Exploring a nanobody's interface with a putative toxin

The target is a putative toxin from Pseudomonadota, possibly a single domain of it: MREFPEPARQDAGYQLDKVQRGQQPDDFKPMPDIGKGVEEIRVWDDSGTYRVVYTARLADAVYVLHAFQKKTQATSQRDIDLARIRYMELMRGAK

The starting nanobody, numbered sequentially along its chain: QVQLQESGGGLVQPGGSLTLSCAASGYTFSTYFQGWFRQAPGKENEGVAAISRSGGVTTYADSVKGRFTISRDNAKDTVYLRMNSLKPEDTAIYYCASRRRSSGLSPHKDYWGQGTQVTVSS

Every structure and outcome here is a computed prediction, with nothing measured in a lab.

What do S54A, V57I and S102K do to the starting nanobody, our first reference? Result: computed binding goes down, and the mutant has no reliable pose. In the reference, Ser54 in the CDR2 loop hydrogen-bonds to the target's Asp46, Val57 rests against its Trp44, and Ser102 in CDR3 nestles against its Val43 and Trp44. Lysine may be too long for that spot.

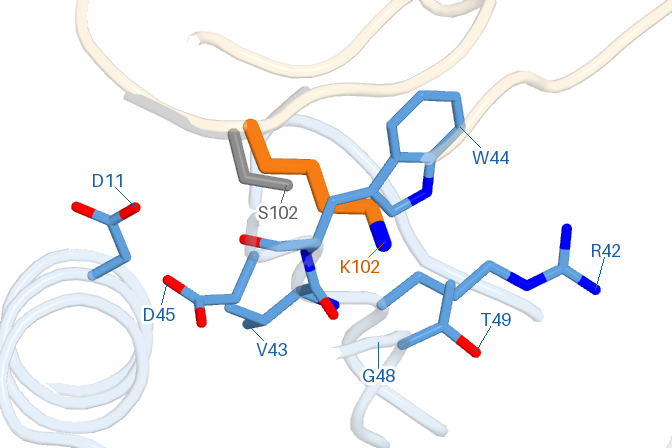
S102K overlaid on the reference pose near target Asp11, Val43 and Trp44, with old side chains gray, new ones orange and target residues blue. Only one of the repeated predictions is pictured each time, with dashes for its possible hydrogen bonds; the text goes by what most predictions agree on, which may be fewer bonds.

How about R101S with S102E? Result: the calculation disfavors the pair and cannot place it with confidence. Arg101 forms a salt bridge with the target's helix residue Asp11 and leans on Tyr14. Serine cannot make that bridge, and glutamate at 102 would bring a negative charge near the same aspartate.

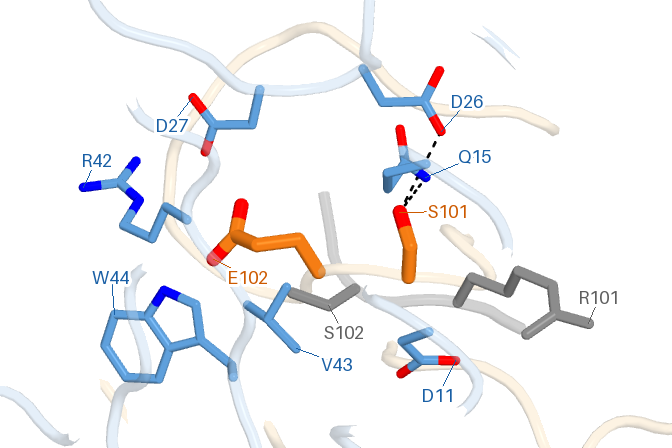
R101S and S102E with target Asp11, Val43 and Trp44.

What happens with S52G and G104S? Result: computed binding drops, leaving the pose uncertain. Glycine removes the Ser52 side chain that meets the target's Asp46. Gly104 only grazes the target's Asp27 and Trp44, but its flexibility may help shape CDR3.

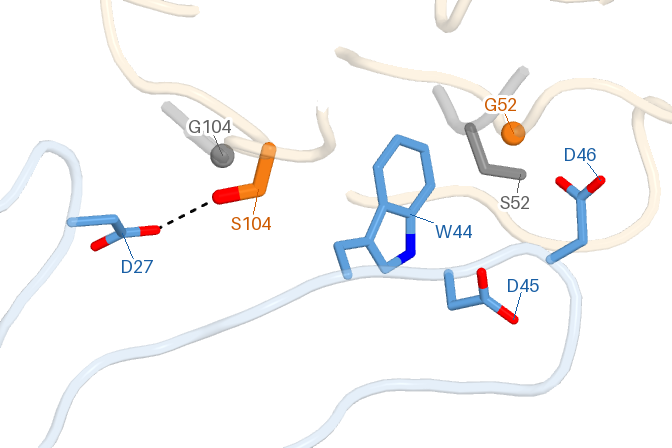
S52G and G104S with target Asp27, Trp44 and Asp46.

Can CDR2 take A50P and G56N? Result: this mutant is disfavored by the calculation, with no dependable pose. Ala50 has no lasting target contact and Gly56 just brushes the target's Asp46, so contacts explain little. Proline could distort the strand leading into the loop.

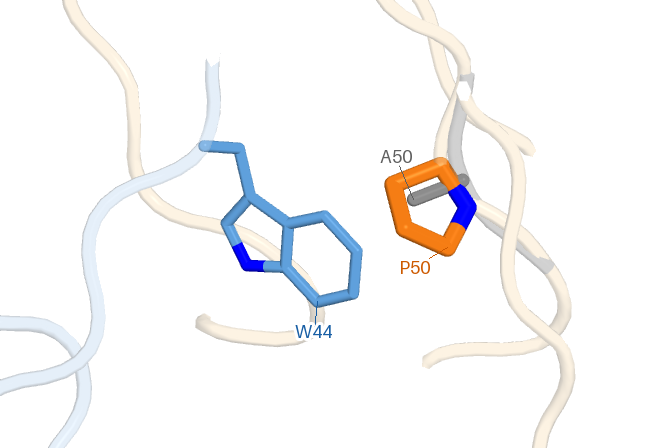
A50P with target Trp44.

What if G56N comes with S102R and S103L? Result: computed binding falls and the placement is unreliable. Gly56 and Ser103 lie at the interface's fringe, whereas Ser102 hydrogen-bonds to the target's Asp11 and Trp44 backbone. Arginine could crowd out those bonds.

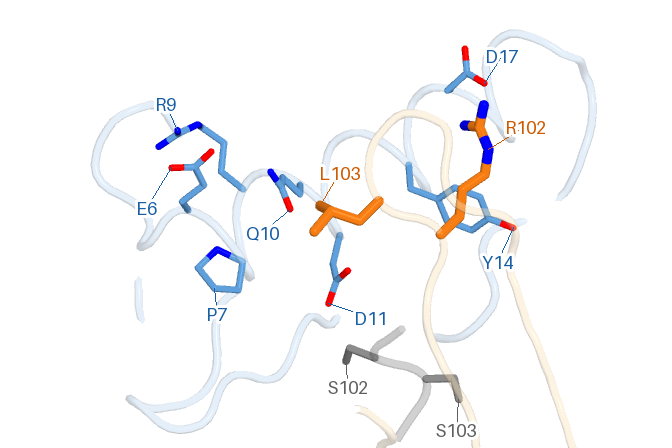
S102R and S103L overlaid on the reference pose near target Gln10, Asp11 and Tyr14.

How do V57N and R101V fare? Result: the calculation disfavors them and settles on no clear pose. Asparagine replaces a hydrophobic group lying against the target's Trp44, Asp46 and Gly48, while valine gives up the salt bridge to its Asp11. Either could matter.

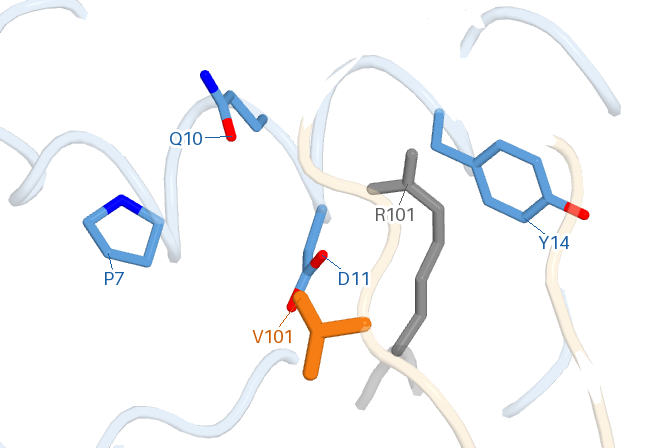
R101V overlaid on the reference pose near target Asp11 and Tyr14.

What about S52A with S54K? Result: computed binding goes up, and this mutant becomes the reference. Ala52 loses serine's hydrogen bond to the target's Asp46 but now touches Trp44 as well. Lys54 keeps a backbone hydrogen bond to Asp46 and lies against it, while the binder's Gly55 and Gly56 gain backbone bonds to it. The loop appears to cradle the aspartate, whose negative charge suits backbone NH groups and a nearby lysine.

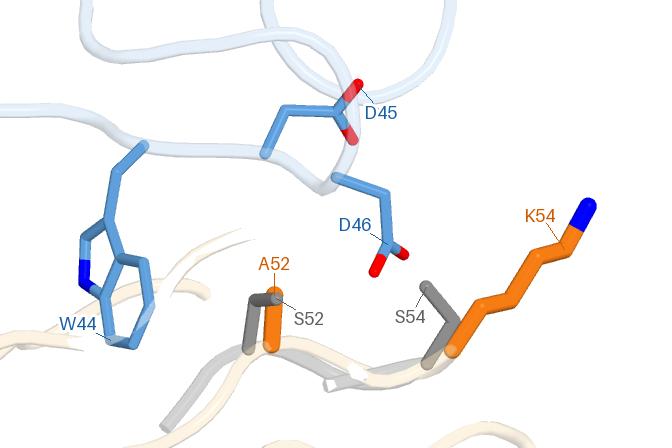
S52A and S54K with target Trp44, Asp45 and Asp46.

Where do G56K and V57T lead? Result: the calculation favors them, and both carry forward. Lys56 retains the backbone bond to the target's Asp46 and adds close contact with it. Threonine, shaped like valine but bearing a hydroxyl, stays against the target's Trp44 and hydrogen-bonds to the backbone of Asp45 and Asp46. The binder's Phe33 and Ala52 also reach Asp45.

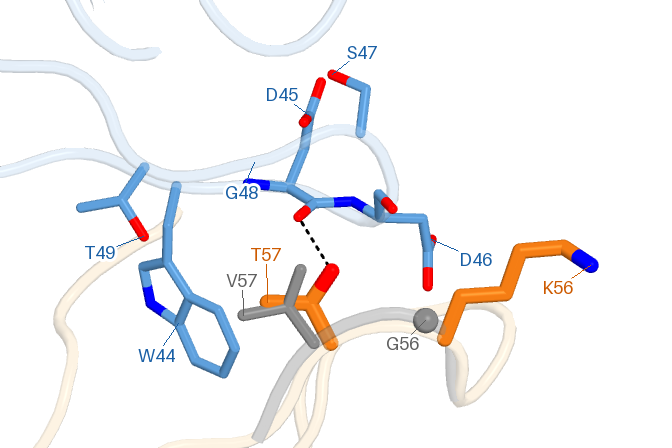
G56K and V57T with target Trp44, Asp45, Asp46 and Gly48.

What comes of I51L, T57I and L105F? Result: computed binding falls sharply, with no trustworthy pose. Ile51 hardly meets the target and Leu105 has no consistent contact. A plausible cause is at 57, where isoleucine lacks the hydroxyl for bonding to the target's backbone.

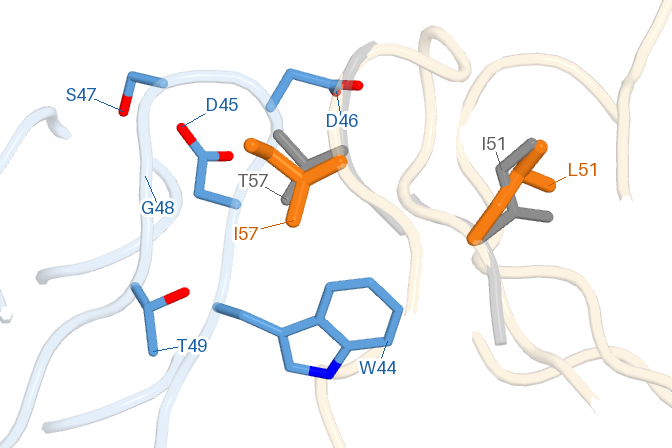
I51L and T57I with target Trp44, Asp45 and Asp46.

How does the reference respond to A52V, S102V and H108R? Result: the mutant is strongly disfavored by the calculation, and its position is unresolved. Ala52 fits against the target's Trp44, Asp45 and Asp46, perhaps too tightly for valine. Valine at 102 lacks serine's hydroxyl, and arginine replaces a histidine that hydrogen-bonds to the target's Asp26.

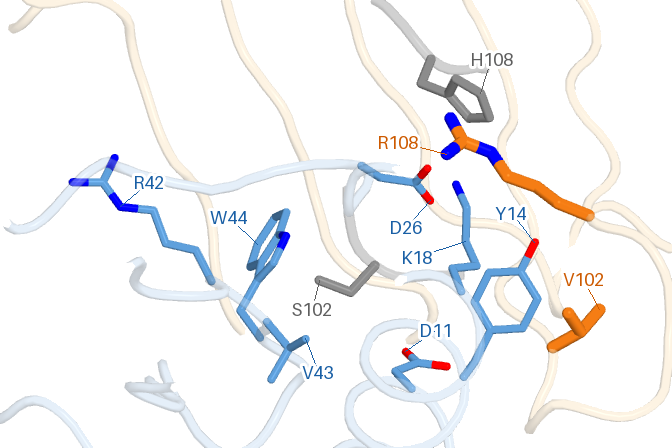
S102V and H108R overlaid on the reference pose near target Asp11, Asp26 and Trp44.

And A52P with S102D? Result: a large drop in computed binding, without a credible pose. Proline constrains the backbone where Ala52 meets the target's Trp44 and Asp46. Aspartate is fairly small, but at 102 it would probably be repelled by the target's Asp11.

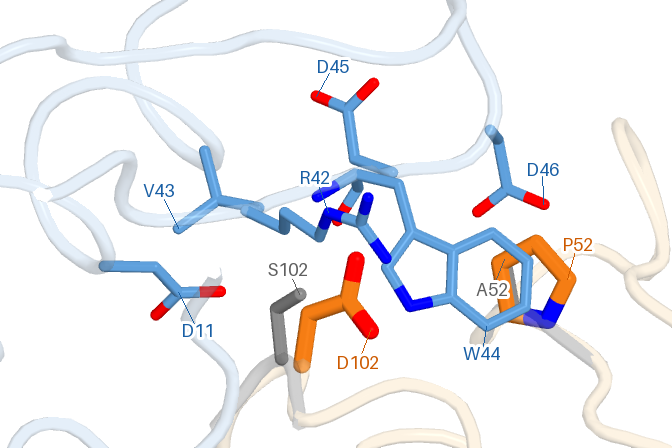
A52P and S102D overlaid on the reference pose near target Asp11, Trp44 and Asp46.

What is the effect of A52N and G55Y? Result: the calculation strongly disfavors the pair and leaves its pose in doubt. Asparagine adds polar bulk at Ala52's snug site. Gly55 bonds to the target's Asp46 through its backbone, possibly in a turn that tyrosine adopts less easily.

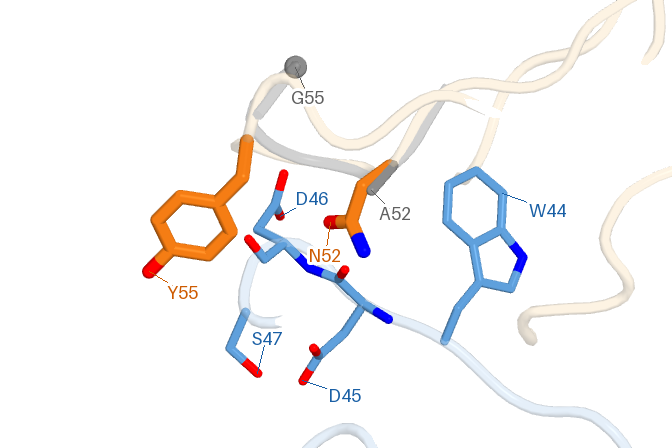
A52N and G55Y overlaid on the reference pose near target Trp44 and Asp46.

What do S103G and P107I do in CDR3? Result: computed binding goes down. Ser103 rests on the target's Asp26, whereas glycine only skims Asp27 and Trp44. Neither proline nor isoleucine at 107 holds a contact here, so nothing obvious offsets that loss.

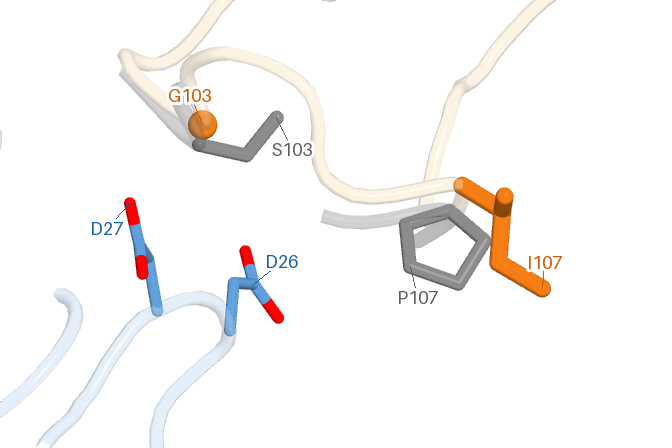
S103G and P107I with target Asp26 and Asp27.

How about A52G with S102L? Result: computed binding drops steeply, and no convincing pose emerges. Glycine removes the methyl group beside the target's Trp44, while leucine puts hydrophobic bulk where Ser102 hydrogen-bonds to that same residue.

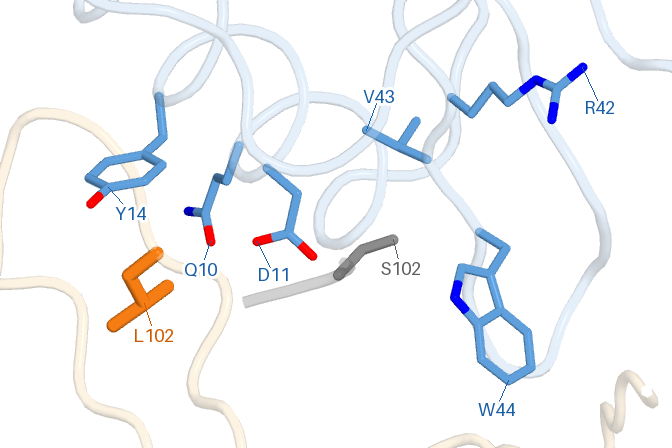
S102L overlaid on the reference pose near target Asp11, Val43 and Trp44.

What follows from K54I, T58V and G104Q? Result: the calculation weighs heavily against this mutant and cannot dock it reliably. Isoleucine removes Lys54's positive charge beside the target's Asp46. Thr58 and Gly104 make only glancing contacts, although replacing glycine could restrict CDR3.

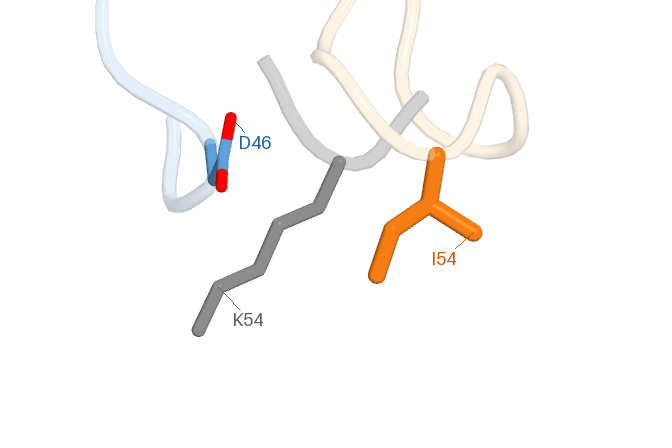
K54I with target Asp46.

What if S103G joins A50L and K109W? Result: computed binding rises, making this the new reference. Ser102 gains a backbone bond to the target's Gln15, but Leu50 loses alanine's contact with Trp44, Gly103 loosens from Asp26, and the binder's Phe33 and Ala52 shed contacts too. Like lysine before it, Trp109 has no persistent target contact, so the contacts leave the gain largely unexplained.

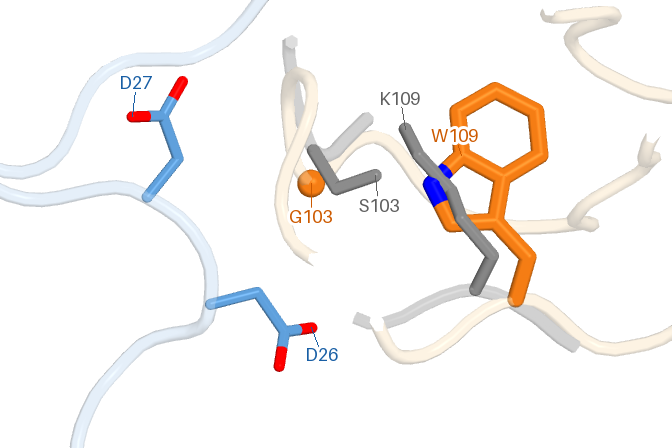
S103G and K109W with target Asp26 and Asp27.

How does L50A combine with P107I? Result: the pair is favored by the calculation and carried forward. The restored Ala50 touches the target's Trp44 again, as do Ala52 and Thr57, though the bond to its Gln15 disappears. Unlike proline, Ile107 now lies against the target's Asp26 and Asp27. This design differs from the disfavored S103G/P107I mutant only by K109W, so Trp109 helps in this setting, perhaps by shaping CDR3.

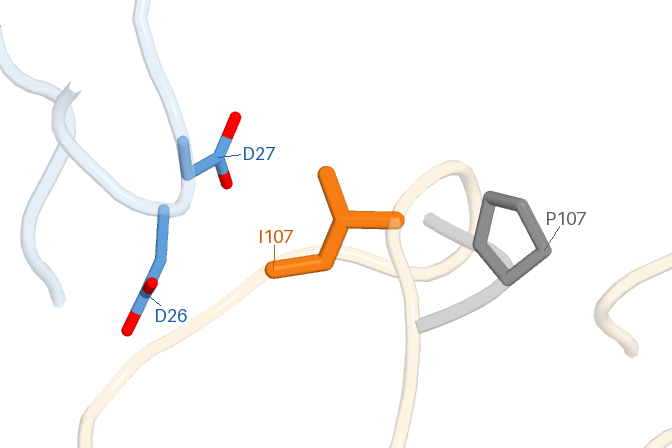
P107I with target Asp26 and Asp27, the previous binder overlaid on the new pose.

What happens with A52V and S102Y? Result: computed binding goes down sharply, and the pose becomes uncertain. Both substitutions enlarge small residues that touch the target's Trp44, so crowding is a likely explanation.

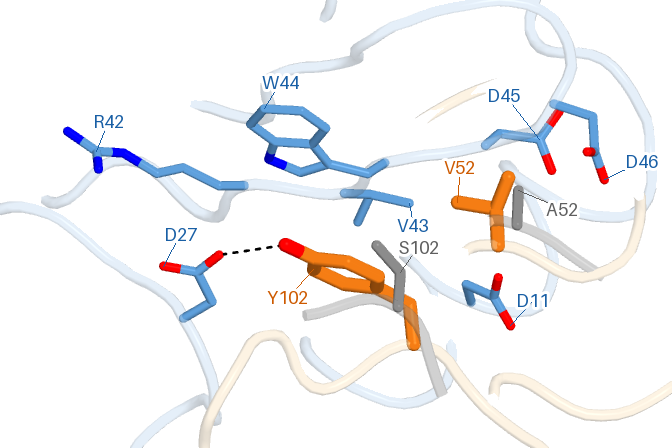
A52V and S102Y with target Asp11, Trp44 and Asp46.

The best design overall carries S52A, S54K, G56K, V57T, S103G, P107I and K109W, and has a confidently modelled interface with far better computed binding than the start: QVQLQESGGGLVQPGGSLTLSCAASGYTFSTYFQGWFRQAPGKENEGVAAIARKGKTTTYADSVKGRFTISRDNAKDTVYLRMNSLKPEDTAIYYCASRRRSGGLSIHWDYWGQGTQVTVSS

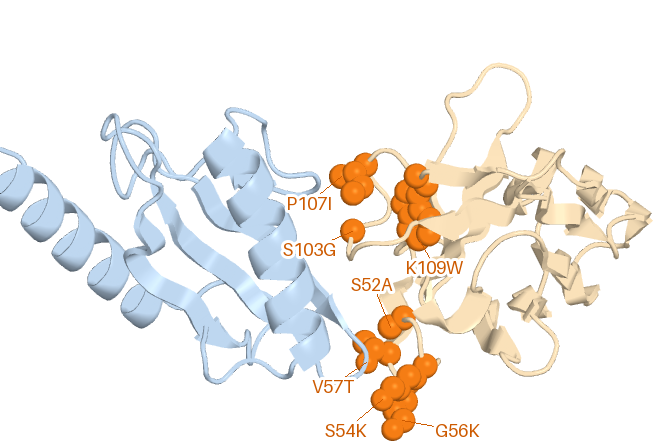
The final complex, with the target pale blue, the binder pale orange and side chains changed from the start as orange spheres.

The predictions favor a binder that surrounds the target's Trp44 and complements the acidic residues nearby. The binder's Phe33, Ala50, Ala52, Thr57 and Thr59 meet the tryptophan. Its backbone from 54 to 56 hydrogen-bonds to the target's Asp46, with lysines flanking Gly55 and the Thr57 hydroxyl alongside. Positive side chains suit the other aspartates too: Arg53 and Arg101 pair with the target's Asp11, and Arg99 with its Asp26. In CDR3, small, polar Ser102 links the target's Asp11 and Trp44, Gly103 and Gly104 offer backbone bonds to Trp44 and Asp27, and Ile107 covers Asp26 and Asp27, apparently with indirect support from Trp109.

The predictions argue against bulky, hydrophobic or charged replacements for Ser102, glycine or anything larger than serine at 52, isoleucine or asparagine at 57, and loss of Arg101. Those substitutions always came with others, so these warnings are patterns across mutants and do not establish the effect of any one change.